Student: The target is a Mini-ribonuclease 3-like protein from Fusobacteriales: MDNVDFSKDIRDYSGLELAFLGDAIWELEIRKYYLQFGYNIPTLNKYVKAKVNAKYQSLIYKKIINDLDEEFKVIGKRAKNSNIKTFPRSCTVMEYKEATALEAIIGAMYLLKKEEEIKKIINIVIKGE

The starting antibody Fv, numbered sequentially along each chain, is: VH: QVQLQESGPGLVAPSQSLSITCTVSGFSLTDYSVNWVRQPPGKGLEWLGMILRTENAIYNSALKSRLSISKDNSKSQVFLKMNSLHTDDTARYYCARTDDVWLLYWGQGTTVTVSS VL: DIVLTQSPASLSASVGETVTITCRASGNDDGDVAWYQQKQGKSPQLLVYYADKLADGVPSRFSGSGSGTQYSLKINSLQPDDFGSYYCQHDYYGRYTFGGGTKLEIK

Co-folded model of the target and the binder:
């Protein structure tokens, strides 16, 4: 939506607000990737779920965090240290915090129009192990 | 009726390149992914890669540096190219259509012998 | 990378016997397995998908089972037409792996 005028200072957004946006962007990119295969809908749902859960996102966060620009490291740390009150049973507290940090980084990249940086991270998922 | 048919060179010298064409009918290459699978004489099946509904391909990681898979949707053809051939690349080469996540329809295969 | 270990590599049996072939994935918990039959000189044919669903036209004496890392193909009351090679296949998010195969021979 090119008509929406977002704040240019991403510090105007909390880490959890950035993660809220980043959750949608991450899932969109993963869904786009798997649509290419011709799977039936149950298979699409299964495979997307495997790549959008907190445990998996925590793994990706750990792989990329040290290679990111300092701006994004700070965003990730801020989101990771947010006062999160509810945690899913499917992962550890740290895994959930790291997933939230990844999503906040993705949300920030989107708002900053850095879609090439998002693609680099998605390529780790696509071409990964 | 769904059909796939491979056409290849038969005999190729080591260090050369292999090119095989899979011609399909009864379906569109924009609706289904197509895979390449090979089988050395007396041995098992080895997945080489697939061409997706888009122009993107997925490769067996062990062979990725030597493989290229492409297609021409208007001609209903899928292409396999393999560089730097060795005698170990001697095999029967199949193309097969993915149905969901399995290989329901297979071609007859074409034998490629890599020999000096 | 997922490795499929298929056992046994070869098996001799008589018509009317029941045999079981196994397939073990090296890791991972949520992949699905298919089984293929390949008769001498022919292309593979799908027998089982989603671990336990029979492909169209496959006799009910074939059955698949398993989940996680352990899968089996069972053939009850072997017929002459059942002799050949059998392969399990795993899909891991668009990357396929085949087991090493089992050659089923007449005793």
């Amino acid at each position: 939506m090119d008509n929406v005028d977002f704040s240019k200072d991403i510090r105007d957004y909390s880490g959890l607000e950035l993660a809220f946006l980043g959750d949608a962007i991450w899932e969109l990119e993963i869904r786009k990737y798997y649509l290419q295969f011709g799977y039936n809908i149950p298979t699409l749902n299964k495979y997307v779920k495997a790549k959008v859960n907190a445990k998996y996102q925590s793994l990706i966060y750990k792989k990329i965090i040290n290679d990111l620009d300092e701006e994004f490291k700070v965003i990730g740390k801020r989101a990771k240290n947010s006062n999160i009150k509810t945690f899913p049973r499917s992962c550890t507290v740290m895994e959930y915090k790291e997933a939230t940090a990844l999503e906040a980084i993705i949300g920030a990249m989107y708002l900053l129009k850095k879609e090439e940086e998002i693609k680099k991270i998605i390529n780790i998922v696509i071409k990964g192990e | 009726q769904v059909q796939l048919q491979e056409s290849g060179p038969g005999l190729v010298a080591p260090s050369q390149s292999l090119s095989i064409t899979c011609t399909v009918s009864g379906f569109s290459l924009t609706d289904y992914s197509v895979n390449w699978v090979r089988q050395p004489p007396g041995k098992g099946l080895e997945w080489l890669g697939m061409i997706l509904r888009t122009e993107n391909a997925i490769y067996n990681s062990a062979l990725k540096s030597r493989l290229s898979i492409s297609k021409d949707n208007s001609k209903s053809q899928v292409f396999l190219k393999m560089n730097s051939l060795h005698t170990d690349d001697t095999a029967r080469y199949y193309c097969a259509r993915t149905d969901d996540v399995w290989l329901l329809y297979w071609g007859q295969g074409t034998t490629v012998t890599v020999s000096s | 990378d997922i490795v499929l270990t298929q056992s046994p590599a070869s098996l001799s049996a008589s018509v009317g016997e029941t045999v079981t072939i196994t397939c073990r994935a090296s890791g991972n918990d949520d992949g699905d397995v298919a089984w293929y039959q390949q008769k001498q000189g022919k292309s593979p044919q799908l027998l089982v998908y989603y671990a336990d669903k029979l492909a169209d036209g496959v006799p009910s004496r074939f059955s698949g089972s398993g989940s996680g890392t352990q899968y089996s193909l069972k053939i009850n009351s072997l017929q002459p037409d059942d002799f050949g090679s059998y392969y399990c296949q795993h899909d891991y998010y668009g990357r396929y792996t085949f087991g090493g195969g089992t050659k089923l021979e007449i005793k």

Tutor: Every structure and binding effect here is inferred by computation, not observed.

Student: Would the binder bind better or worse after VH S33L/L52F with VL R95Y?

Tutor: Far worse, the prediction says, with no reliable placement on the target. Originally, VH S33 hydrogen-bonds to the backbone of target F37, and VH L52 rests against target Q36 and F37. Leucine cannot make that side-chain bond, and both larger residues may crowd the site. The starting design remains our reference.

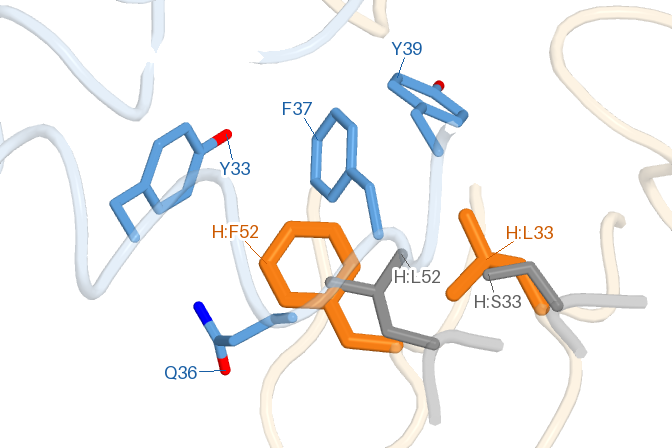
VH L52F/S33L near target Q36 and F37, with old side chains gray, new ones orange and target residues blue. Dashes in these pictures mark polar contacts in a single prediction; the text counts only contacts that most of the models share.

Student: Does VH L52Q/N56L with VL D91V hurt binding?

Tutor: Yes, severely in the model, which finds no convincing arrangement. The swaps remove the side chains behind two hydrogen bonds, VH N56 to target Q36 and VL D91 to target Y47, and put a polar group beside target F37. Any of these could matter.

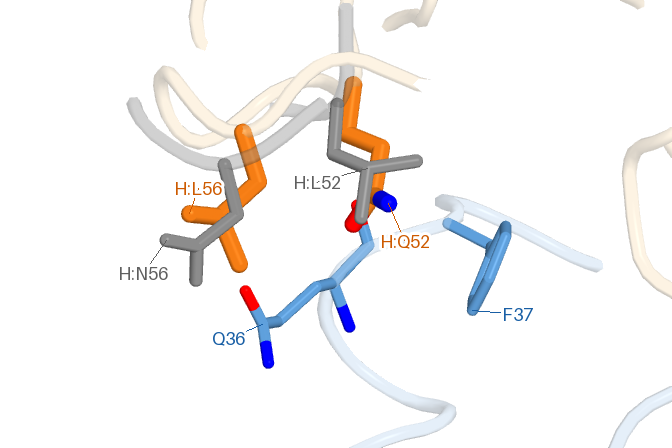
VH L52Q/N56L beside target Q36 and F37.

Student: Is VH R53L/I58F with VL Y93F predicted to bind more strongly?

Tutor: No, it appears to bind more weakly. The new phenylalanines reach target Y33 and Y34, but VH positions 53 and 33 lose their hydrogen bonds to the backbone of target L35 and F37. The extra packing seems not to compensate.

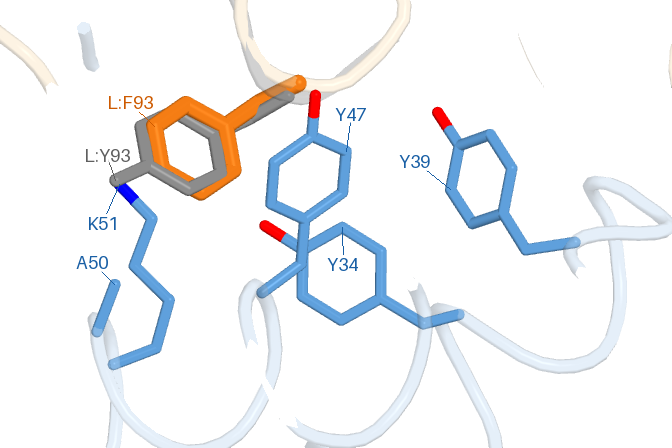
VL Y93F among target Y34, Y47, A50 and K51.

Student: How would VH I58V with VL D32Q/R95Y change engagement with the target?

Tutor: It is predicted to strengthen engagement, so this becomes the reference. VH V58 still meets target F37. VL position 32 trades a salt bridge with target K46 for packing against target Y47, while VL Y95 brushes target Y33, I126 and K127. Removing an arginine near that lysine may ease repulsion, though no swap can take sole credit.

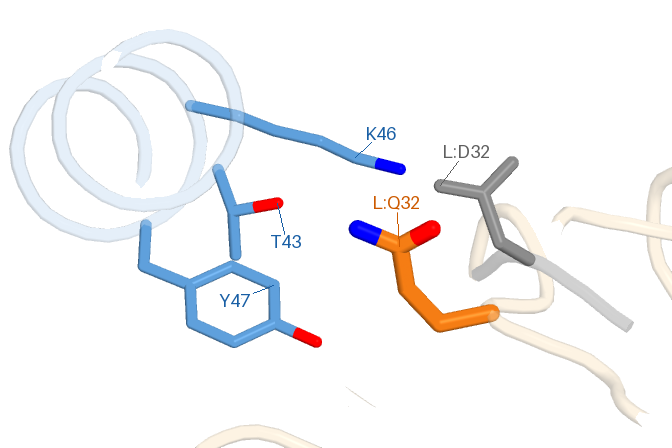
VL D32Q near target T43, K46 and Y47.

Student: Is binding better or worse after VH L52S/N56F with VL Y95S?

Tutor: Much worse, as modelled. VH F56 touches more of the target, including Y33 and I126, but gives up the hydrogen bond to target Q36. Serine offers less nonpolar surface at VH 52, and VL S95 loses touch with the target.

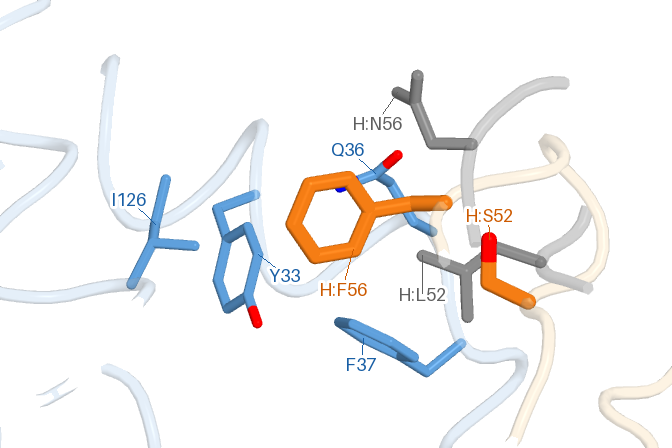
VH N56F/L52S near target Y33, Q36, F37 and I126.

Student: Does VH T54H/D100L with VL Y93L hurt binding?

Tutor: Yes, predicted binding falls sharply, and the placement becomes uncertain. In the reference, VH T54 hydrogen-bonds to target Q36, and VH D100 to target T43 and the N40 backbone. Leucine cannot replace the aspartate's oxygens, nor the broad ring that VL Y93 lays against target Y34, Y47, A50 and K51.

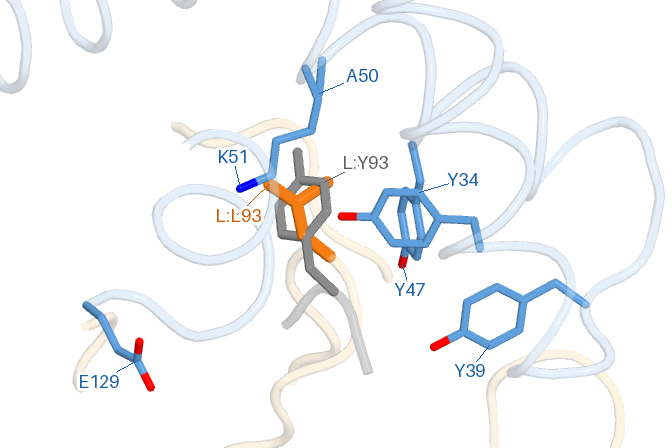
VL Y93L among target Y34, Y47, A50 and K51.

Student: Is VH T98L with VL D29L/Y93F predicted to bind more strongly?

Tutor: Yes, and it takes over as the reference. Two positions that lacked steady contact now reach the target: VH L98 packs against its Y39, and VL L29 grazes its K46. VL F93 keeps the tyrosine's partners, suggesting the hydroxyl is dispensable. VL D30 also gains a salt bridge to target K46, and VL D91 and Y95 gain hydrogen bonds to target Y39 and the I126 backbone, respectively.

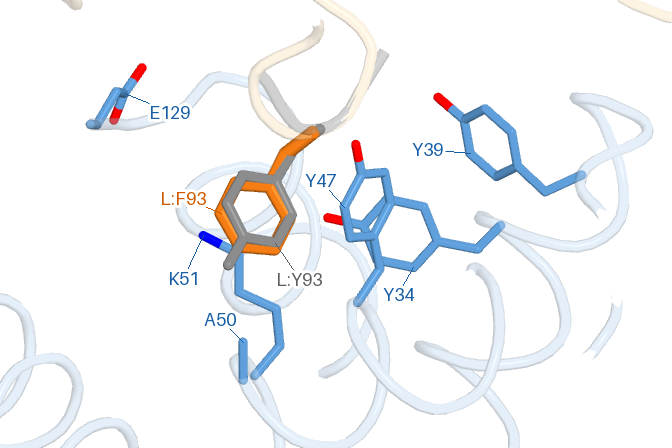
VL Y93F with target Y34, Y47, A50 and K51.

Student: How would VH S33A/R53M with VL Q32N change engagement?

Tutor: Predicted engagement is about unchanged, so the reference stays. Hydrogen bonds to the target's F37 and L35 backbone disappear, and the shorter VL N32 bonds to target Y47 but no longer K46. VH M53 retains the backbone-to-backbone bond with target Q36. The contacts don't explain why these losses cost so little.

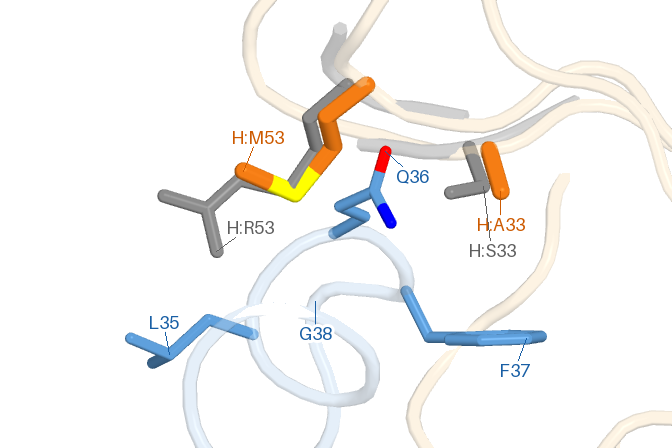
VH R53M/S33A along target L35, Q36, F37 and G38.

Student: Would it bind better or worse after VH L52R/D100E with VL D91T?

Tutor: Far worse, apparently: the model cannot settle on a complex. Arginine brings charge to the packing against target F37. Glutamate keeps VH D100's charge but may overshoot target N40 and T43, while threonine may fall short of VL D91's partners, target Y39 and Y47.

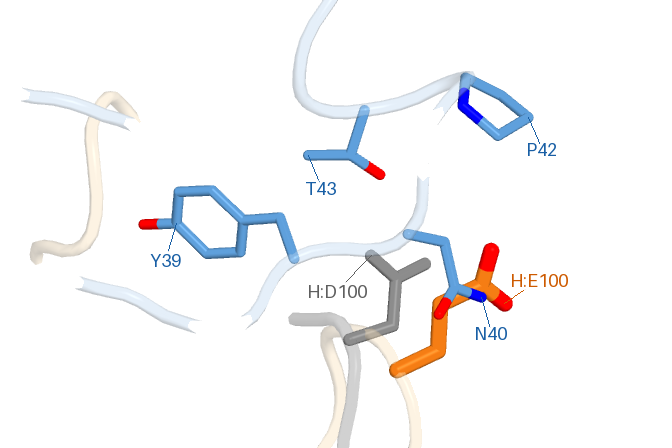
VH D100E near target N40 and T43, with the variant laid onto the reference's pose.

Student: Does VH M50L with VL D91T/Y95Q hurt binding?

Tutor: Yes, the computed loss is large. VL T91 keeps a backbone bond to target Y47 but loses the side-chain bonds to target Y39 and Y47. VH L50 makes only faint contact with target F37, where methionine packed, and VL Q95 lets go of target I126.

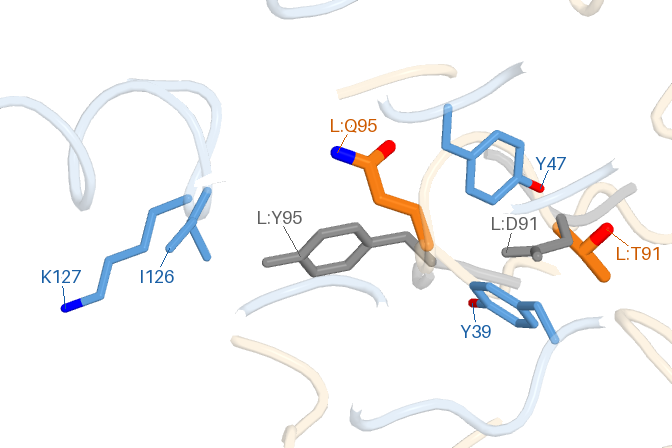
VL D91T/Y95Q near target Y39, Y47, I126 and K127.

Student: Is VH L52K/N56I with VL L29I predicted to bind more strongly?

Tutor: No, far more weakly, and without a dependable placement. VL L29 only grazed target K46, so the VH swaps are likelier causes: lysine puts charge beside target F37, and isoleucine cannot hydrogen-bond to target Q36.

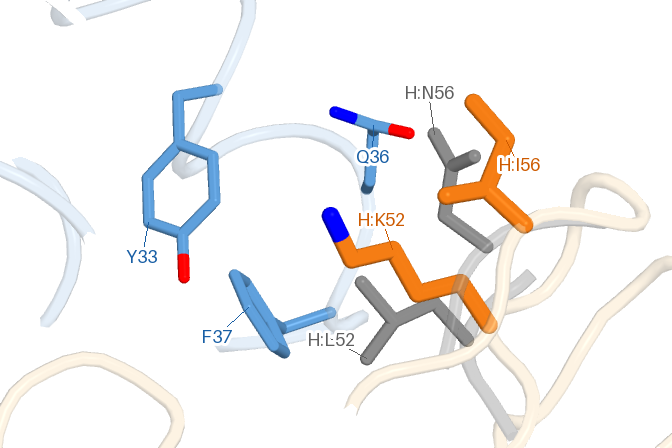
VH L52K/N56I near target Y33, Q36 and F37.

Student: How would VL D30S/Q32R/G94I change engagement?

Tutor: It greatly weakens predicted engagement, leaving no trustworthy structure. Target K46 loses its acidic partner, VL D30, and may face an arginine where glutamine bonded to it. VL G94 hydrogen-bonds to target Y39 through its backbone, and a branched side chain may obstruct that close approach.

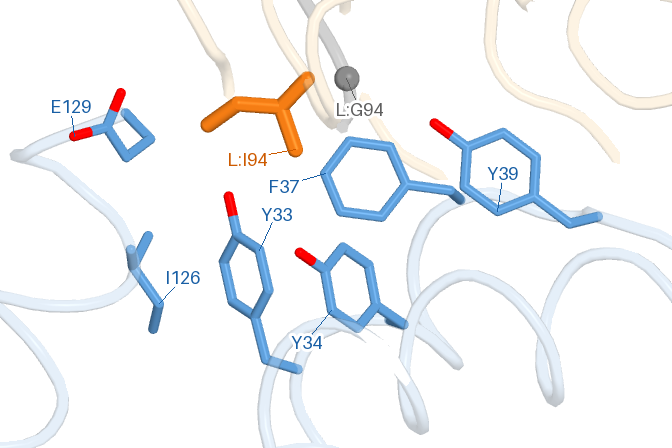
VL G94I near target Y33, Y34, F37 and Y39.

Student: Is binding better or worse after VH R53Y with VL D91E/F93Y?

Tutor: Much worse, by prediction. VH Y53 preserves the bonds to target L35 and Q36, and VL Y93 keeps the same neighbours. But the longer VL E91 bonds to target Y47 while missing Y39, and VL D30's salt bridge to target K46 disappears. Keeping the charge at VL 91 may not be enough.

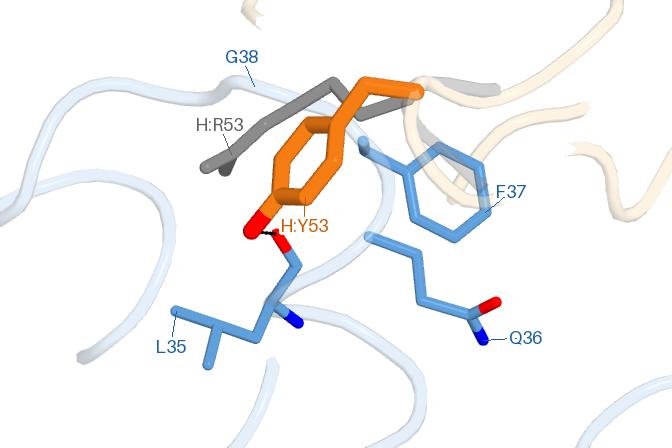
VH R53Y along target L35, Q36, F37 and G38.

Student: Does VH R53M/D99Q with VL Y96L hurt binding?

Tutor: No, it is predicted to help, making this the reference. VH M53 keeps its backbone bond and packing with target Q36 but drops the arginine's other contacts. Target Y39 now packs with VL D91 instead of VH L98. Neither VH 99 nor VL 96 steadily touches the target, before or after. They might influence loop shape, but the contacts leave the gain unexplained.

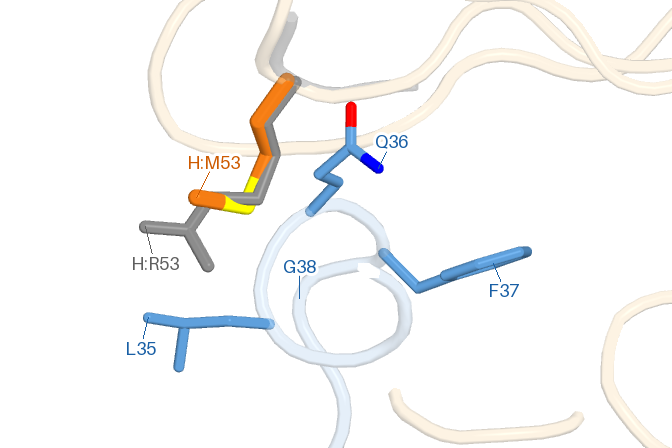
VH R53M beside target L35, Q36, F37 and G38.

Student: Is VH L52E with VL Y50L/Y95W predicted to bind more strongly?

Tutor: No, far more weakly, with its position on the target unresolved. Glutamate sets a charge against target F37, and tryptophan lacks the hydroxyl available for VL Y95's bond to the target I126 backbone. VL Y50 only skimmed target N40 and T43.

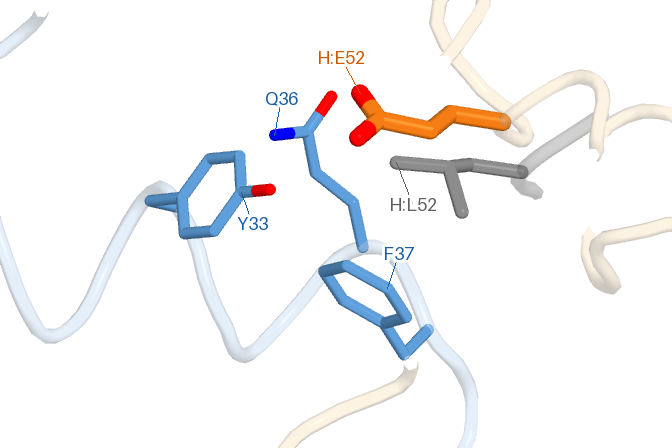
VH L52E near target Q36 and F37, with the variant laid onto the reference's pose.

Student: How would VH L52I/L98I with VL D30S change engagement?

Tutor: It weakens engagement greatly in the prediction. VH I52 still meets target Q36 and F37, though with different branching, and VH I98 loses a light touch on target Y39. The clearest loss is VL D30's salt bridge to target K46, replaced by a backbone hydrogen bond.

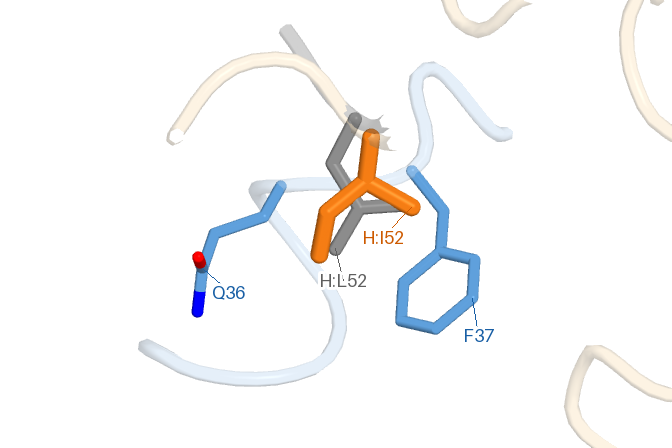
VH L52I beside target Q36 and F37.

Student: Which design is best overall?

Tutor: The one carrying VH R53M/I58V/T98L/D99Q and VL D29L/D32Q/Y93F/R95Y/Y96L. It has a confidently modelled interface and is predicted to bind far better than the start: VH: QVQLQESGPGLVAPSQSLSITCTVSGFSLTDYSVNWVRQPPGKGLEWLGMILMTENAVYNSALKSRLSISKDNSKSQVFLKMNSLHTDDTARYYCARLQDVWLLYWGQGTTVTVSS VL: DIVLTQSPASLSASVGETVTITCRASGNLDGQVAWYQQKQGKSPQLLVYYADKLADGVPSRFSGSGSGTQYSLKINSLQPDDFGSYYCQHDYFGYLTFGGGTKLEIK

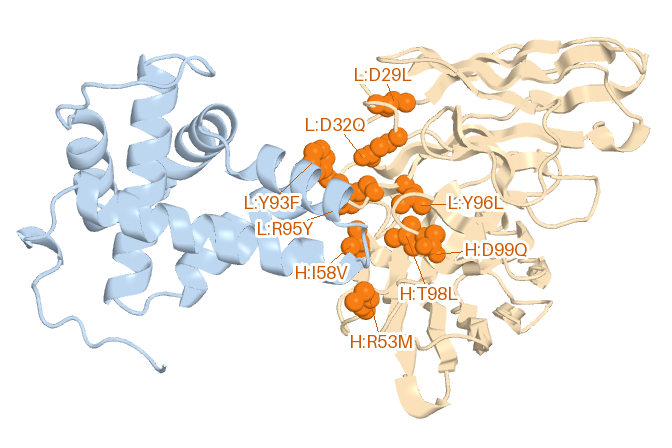
The whole final complex, with the target pale blue, the binder pale orange and side chains that differ from the start as orange spheres.

Student: What does this target want from a binder?

Tutor: Around target Q36 and F37, the predictions favor nonpolar packing from VH M50, L52 and V58, bordered by hydrogen bonds from VH T54 and N56. VH 53 accommodates arginine or methionine, both keeping the backbone bond to target Q36.

They also favor well-placed aspartates: VH D100 for target N40 and T43, VL D91 for target Y39 and Y47, and VL D30 for target K46, assisted by VL Q32. The target's Y34, Y47, A50 and K51 patch suits an aromatic ring at VL 93, with glycine at VL 94 approaching target Y39 and tyrosine at VL 95 reaching target I126.

They argue against replacing VH L52 or those aspartates, even with close relatives, and against trading the hydrogen bonds to target Q36 for bulk. Every such variant fared far worse, although each carried several swaps, so the role of any one remains an inference.